# Designing a Minibinder for a YCII-Related Domain-Containing Protein

The target was a YCII-related domain-containing protein.

Target sequence: MYIISLTYNAPLDEVENLLERHVTWLKRGYEQGVFVASGRKNPRTGGVILAKSVGREELDDFLKQDPFQAVANYEVIDFQPSMTVDAFAALSRI

Starting binder sequence: SVEDLYFAIVYANLAIDLSLAARENALEEMQEVKRKGGPGARQKYQRLKRRAQRYQRQIQQLRKRVARLKKELPIEEAKEAANSN

Predicted starting complex, target first:
């Protein structure tokens, strides 16, 4: 699975101006079956997206379409869960 | 639709998070302006105060919207589940 960390690098009013388009893009990621979960960081410096192992090139092509490219830095971690609790065993298969 | 309600909640929660962060930044700037002082400090302090108040009101409105949408979501889920049987 991929863990994608977004960290805002612009004034928050500029981030807010792009929010609606970002959510539209985020919705496409879920609809295409690429994204499995997302949420905010604490503190509120950005967000995190969890994605299926669709291949790094395909993921990077989709991330380039995010309007937040103008206002955030992206860090991508290729993560393979080796241990989970039973309720989250599916994390090892995505 | 269930999907439309779900993403309306996602949007509203992200807007709350951004507004909370922006309000916190305005409050921090208000304290810095008060500490430094100087020409125009009172006017800048009052502008920042009004900005923080606007974000506080926006957060309150967005939280009410989220609460309303969260009540609607399971009703819409039940409706769509019945239609697929």

All structures here were modelled rather than measured, so every effect on binding is a prediction.

## The first helix and the target's arginines

The first variant carried Asp17Ile, on the binder's first helix. Asp17 had lain against the target's Arg40 and Arg44, forming salt bridges with both. The variant was predicted to behave as a weaker binder than the starting design and was set aside. It could not be placed reliably on the target, but isoleucine has no charge, so losing the salt bridges was the likely cause.

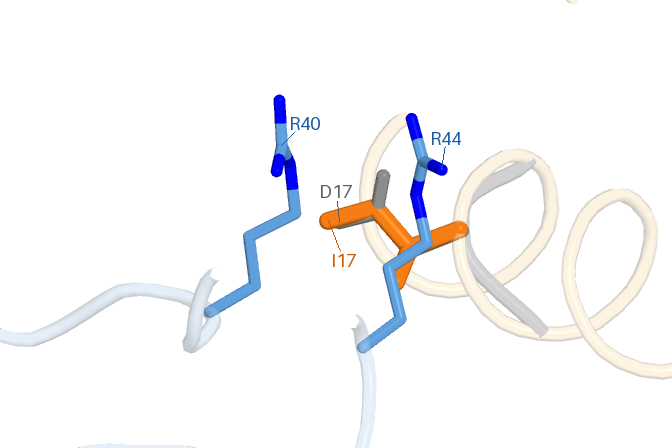
Asp17Ile laid onto the earlier design's pose, with the old side chain gray, the new one orange and target Arg40 and Arg44 blue. Only one of the repeated predictions is pictured each time, with dashes for its possible hydrogen bonds; the text goes by what most predictions agree on, which may be fewer bonds.

## Along the target's helical surface to Arg44

Phe7Tyr added a hydroxyl to a binder ring that rested on the target's Lys27 and Tyr30. The prediction flagged it as probably indistinguishable from the starting design, so Phe7 stayed. Tyrosine touched Lys27 but no longer Tyr30, and the binder's Asp4 lost its salt bridge with Lys27. Keeping an aromatic ring apparently sufficed.

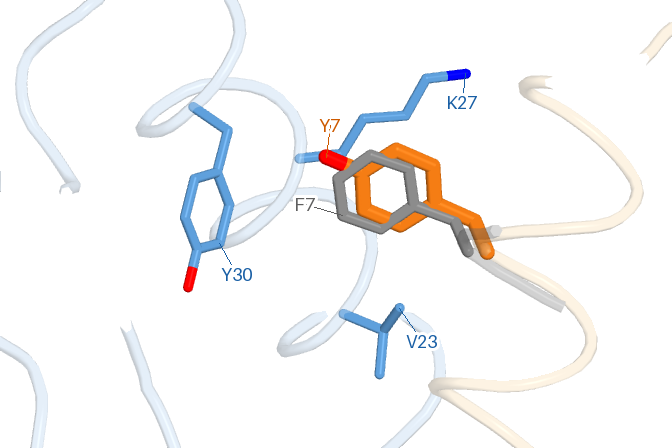
Phe7Tyr beside target Val23, Lys27 and Tyr30.

Ser19Asn lengthened a binder side chain that had only grazed the target's Glu16. It was predicted to outperform the starting design and became the best design so far. Asn19 formed a hydrogen bond to Glu16, presumably because its amide reached farther than serine's hydroxyl. The binder's Gln58 lost its own bond to Glu16, however, so the contacts did not fully explain the gain.

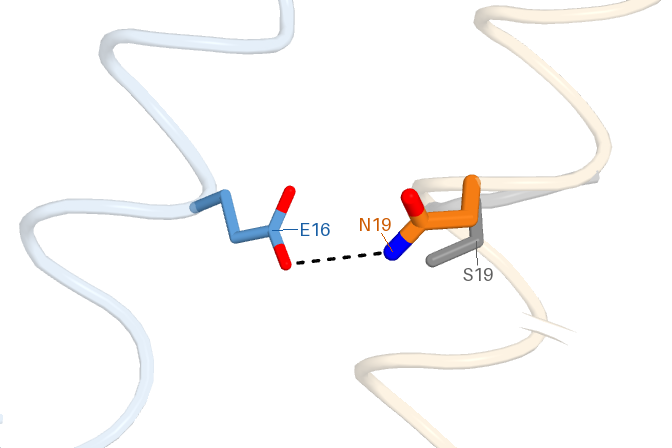
Ser19Asn beside target Glu16.

Phe7Gln put a flexible amide in place of the ring lying on the target's Lys27 and Tyr30. With this edit, affinity was expected to fall far below that of the best design so far. No dependable binding arrangement emerged. Glutamine probably could not replace the ring's broad nonpolar face.

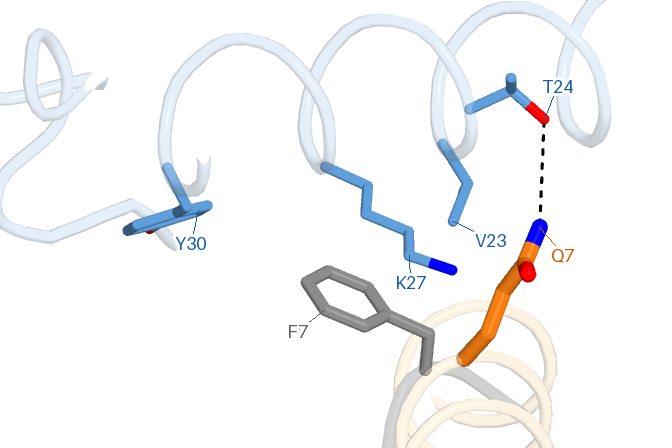
Phe7Gln with target Val23, Thr24, Lys27 and Tyr30.

Phe7Asp exchanged that same ring for a short acidic side chain. The computed verdict was a large loss, and the binder's placement was again uncertain. Any attraction to the target's Lys27 seemingly could not repay the loss of aromatic packing.

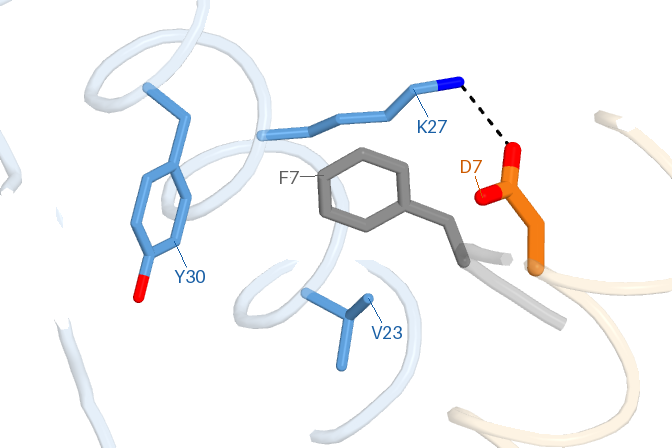
Phe7Asp with target Val23, Lys27 and Tyr30.

Leu20Glu introduced a negative charge where the binder's leucine had leaned on Arg44, in a target loop. In the prediction, the variant behaved as an equal of the best design so far, and Leu20 stayed. Glutamate kept the contact and added a salt bridge with Arg44. The cost of drawing the charges away from water may have cancelled the benefit.

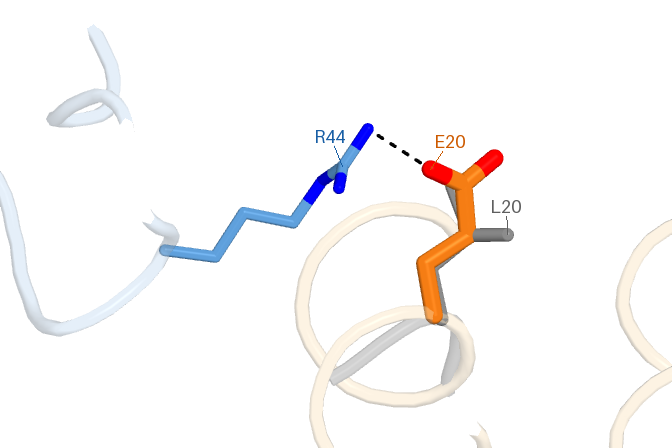
Leu20Glu next to target Arg44.

## The aromatic contacts and the binder's N-terminal end

Phe7Trp enlarged the binder ring that met the target's Lys27 and Tyr30. Modelling flagged it as probably tighter than the best design so far, and it was carried forward with Ser19Asn. Tryptophan kept both contacts and also reached the target's Val23 and Leu26, while the binder's Glu3 gained a salt bridge with Lys27. The larger indole likely covered more of this mostly nonpolar patch.

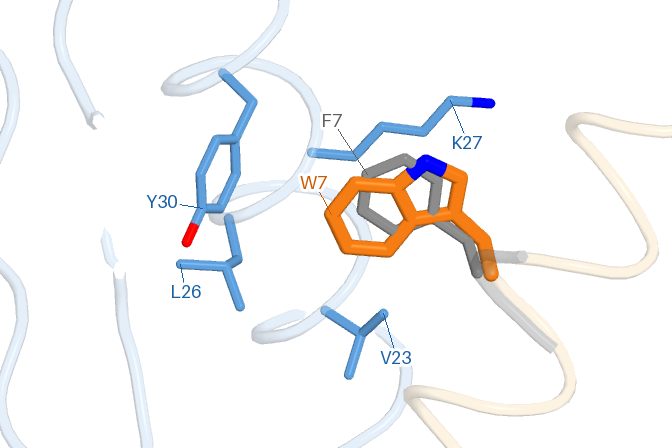
Phe7Trp among target Val23, Leu26, Lys27 and Tyr30.

Tyr11Ile changed the binder residue one helical turn along, whose ring had spanned the target's Leu19, Glu20 and Val23. Its predicted standing was far below the best design so far, and its position on the target was unresolved. Isoleucine is hydrophobic, but its short, branched shape probably could not cover the same surface.

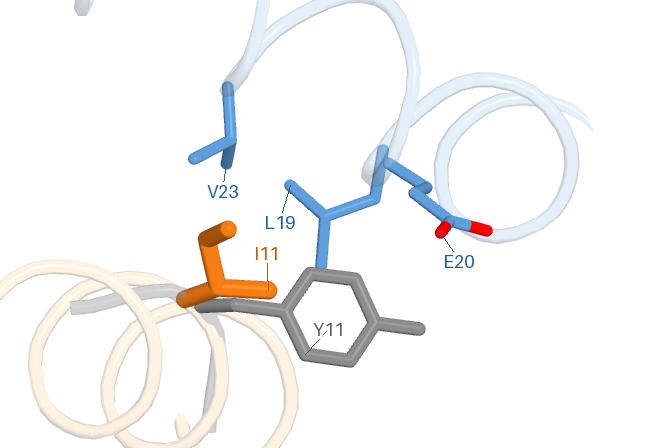
Tyr11Ile laid onto the earlier design's pose, with target Leu19, Glu20 and Val23.

Glu3Lys reversed a binder charge. Glu3 had touched the target's Lys27 and formed a salt bridge with it, while sitting near the like charge of the target's Glu31. With lysine there, affinity was expected to hold steady, and Glu3 was retained. Lys3 paired with Glu31 instead. Between oppositely charged neighbours, the reversal seems to have traded one salt bridge for another.

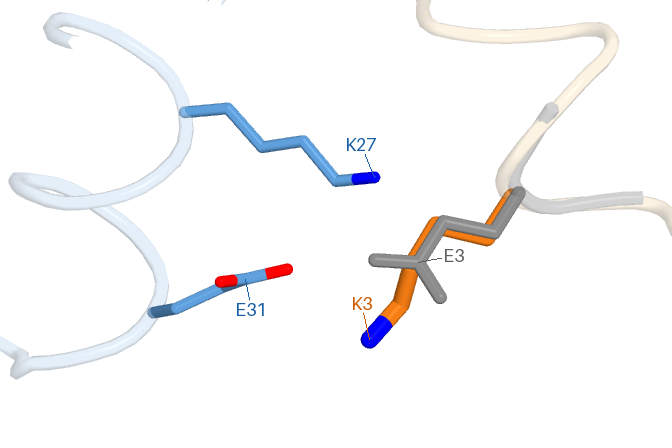
Glu3Lys near target Lys27 and Glu31.

## The binder's second helix

Gln58Arg placed a positive charge on the binder's second helix. In the model of the best design so far, Gln58 was once again hydrogen-bonded to the target's Glu16. The computed verdict was a gain, and the edit joined Phe7Trp + Ser19Asn. Arg58 made a salt bridge with Glu16, and the binder's Tyr55 settled against the target's Asp13. A charged partner probably suited the glutamate better than a neutral amide, and the tyrosine contact may have helped.

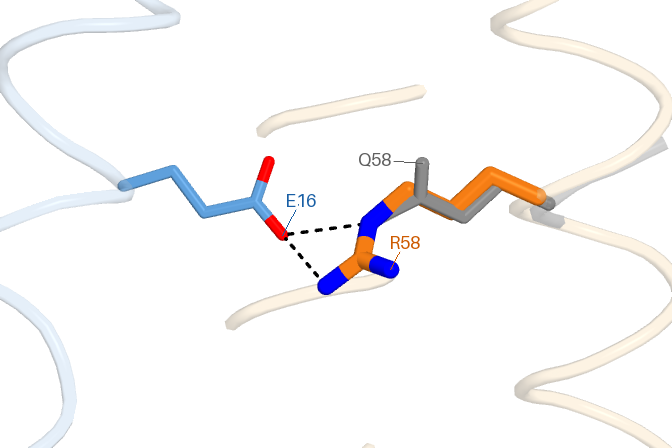
Gln58Arg beside target Glu16.

## The binding face of the first helix

Leu14Gln made a binder residue polar where it touched the target's Leu19. The variant was predicted to bind much like the best design so far and was not adopted. Glutamine still lay against Leu19, suggesting that this contact did not strictly require a hydrophobic side chain.

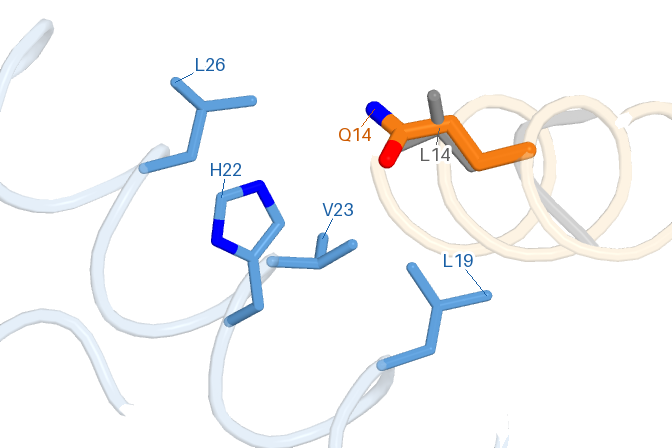
Leu14Gln with target Leu19, His22, Val23 and Leu26.

Trp7Ser put a small polar residue where the binder's indole had covered the target's Val23, Leu26, Lys27 and Tyr30. It was computed to underperform the best design so far by a wide margin. Serine only brushed Val23 and Lys27, and farther along, the binder's Ala21 lost a contact with the target's Arg44. Uncovering the patch was the likely cause.

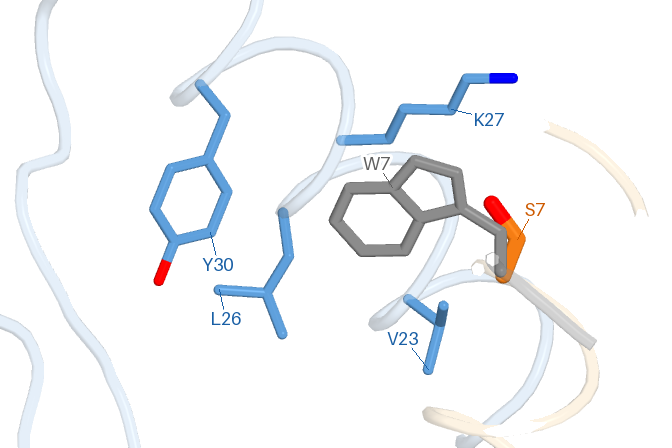
Trp7Ser with target Val23, Leu26, Lys27 and Tyr30.

Leu18Glu put an acid in place of a binder leucine nestled among the target's Tyr8, Val15, Glu16 and Leu19. For a binder carrying this edit, predicted affinity fell steeply, and no trustworthy placement was found. A carboxylate was probably costly to bury there, especially beside the negative Glu16.

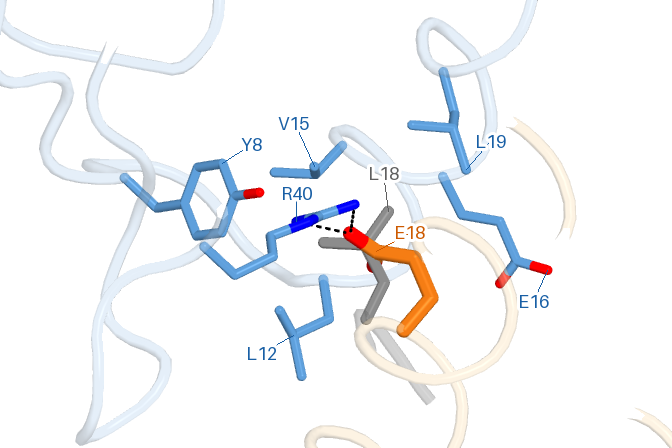
Leu18Glu with target Tyr8, Leu12, Val15, Glu16, Leu19 and Arg40.

Glu24Asp shortened a binder side chain that formed a salt bridge with the target's Arg44. The modelled verdict was neutral, and Glu24 stayed. Aspartate scarcely reached Arg44, which suggested that this bridge at the edge of the interface contributed little.

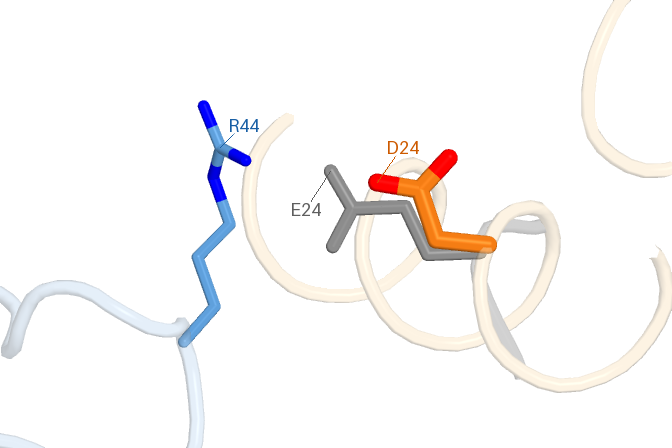
Glu24Asp near target Arg44.

Trp7Val substituted a small hydrophobic residue for the binder's indole over the target's Val23, Leu26, Lys27 and Tyr30. The variant behaved in the prediction as a far weaker binder than the best design so far. Valine made only glancing contact with Val23 and Lys27, and the binder's Ala21 again parted from the target's Arg44. Hydrophobicity without a broad ring appeared insufficient.

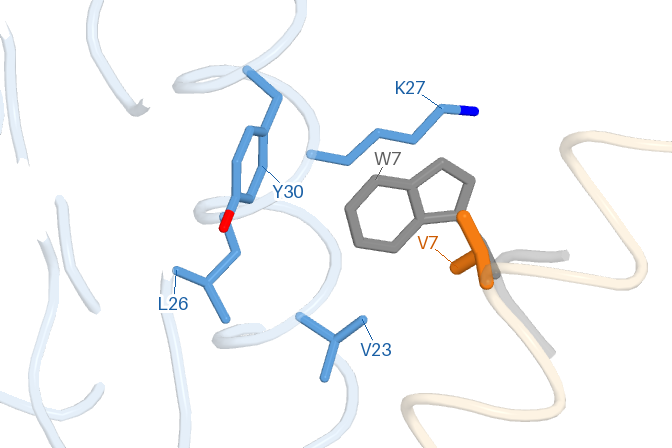
Trp7Val with target Val23, Leu26, Lys27 and Tyr30.

Leu14Val trimmed the binder leucine resting on the target's Leu19. It was predicted to match the best design so far and was not carried forward. Valine kept that contact, although the binder's Leu18 lost touch with the target's Leu19, as did the binder's Ala21 with the target's Arg44. As with glutamine, the position seemed tolerant, though the contacts did not explain why those losses mattered so little.

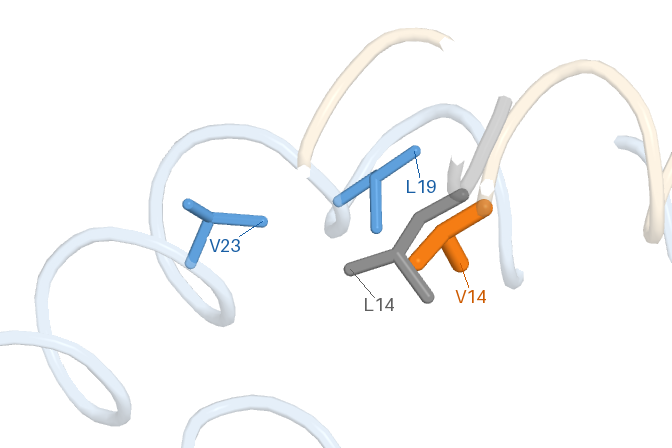
Leu14Val beside target Leu19 and Val23.

## The whole interface

The best design overall carried Phe7Trp + Ser19Asn + Gln58Arg. It was predicted to bind far better than the starting design, and its interface was modelled with confidence.

Final binder sequence: SVEDLYWAIVYANLAIDLNLAARENALEEMQEVKRKGGPGARQKYQRLKRRAQRYQRRIQQLRKRVARLKKELPIEEAKEAANSN

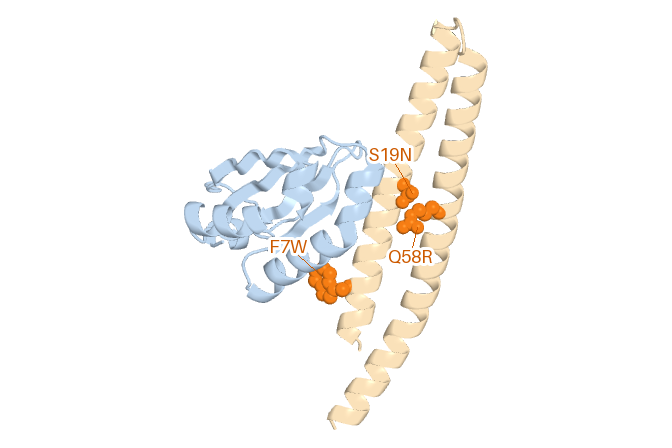
The final complex, with the target pale blue, the binder pale orange and the side chains that differ from the start as orange spheres.

The predictions favored three packing anchors along the binder's first helix. Position 7 called for an aromatic ring, preferably tryptophan, over the target's Val23, Leu26, Lys27 and Tyr30. Position 11 favored tyrosine across the target's Leu19, Glu20 and Val23, and position 18 favored leucine against the target's Tyr8, Val15, Glu16 and Leu19.

Around these anchors, the predictions favored complementary polar groups on the binder: aspartate at 17 for the target's Arg40 and Arg44, and asparagine at 19 and arginine at 58 for the target's Glu16. Binder positions 3, 14, 20 and 24 tolerated the edits tried without improving, even when a salt bridge was added. The changes to avoid, by these predictions, were giving up the ring at 7 or 11, replacing the acid at 17 with a hydrophobic side chain, and putting a negative charge at 18.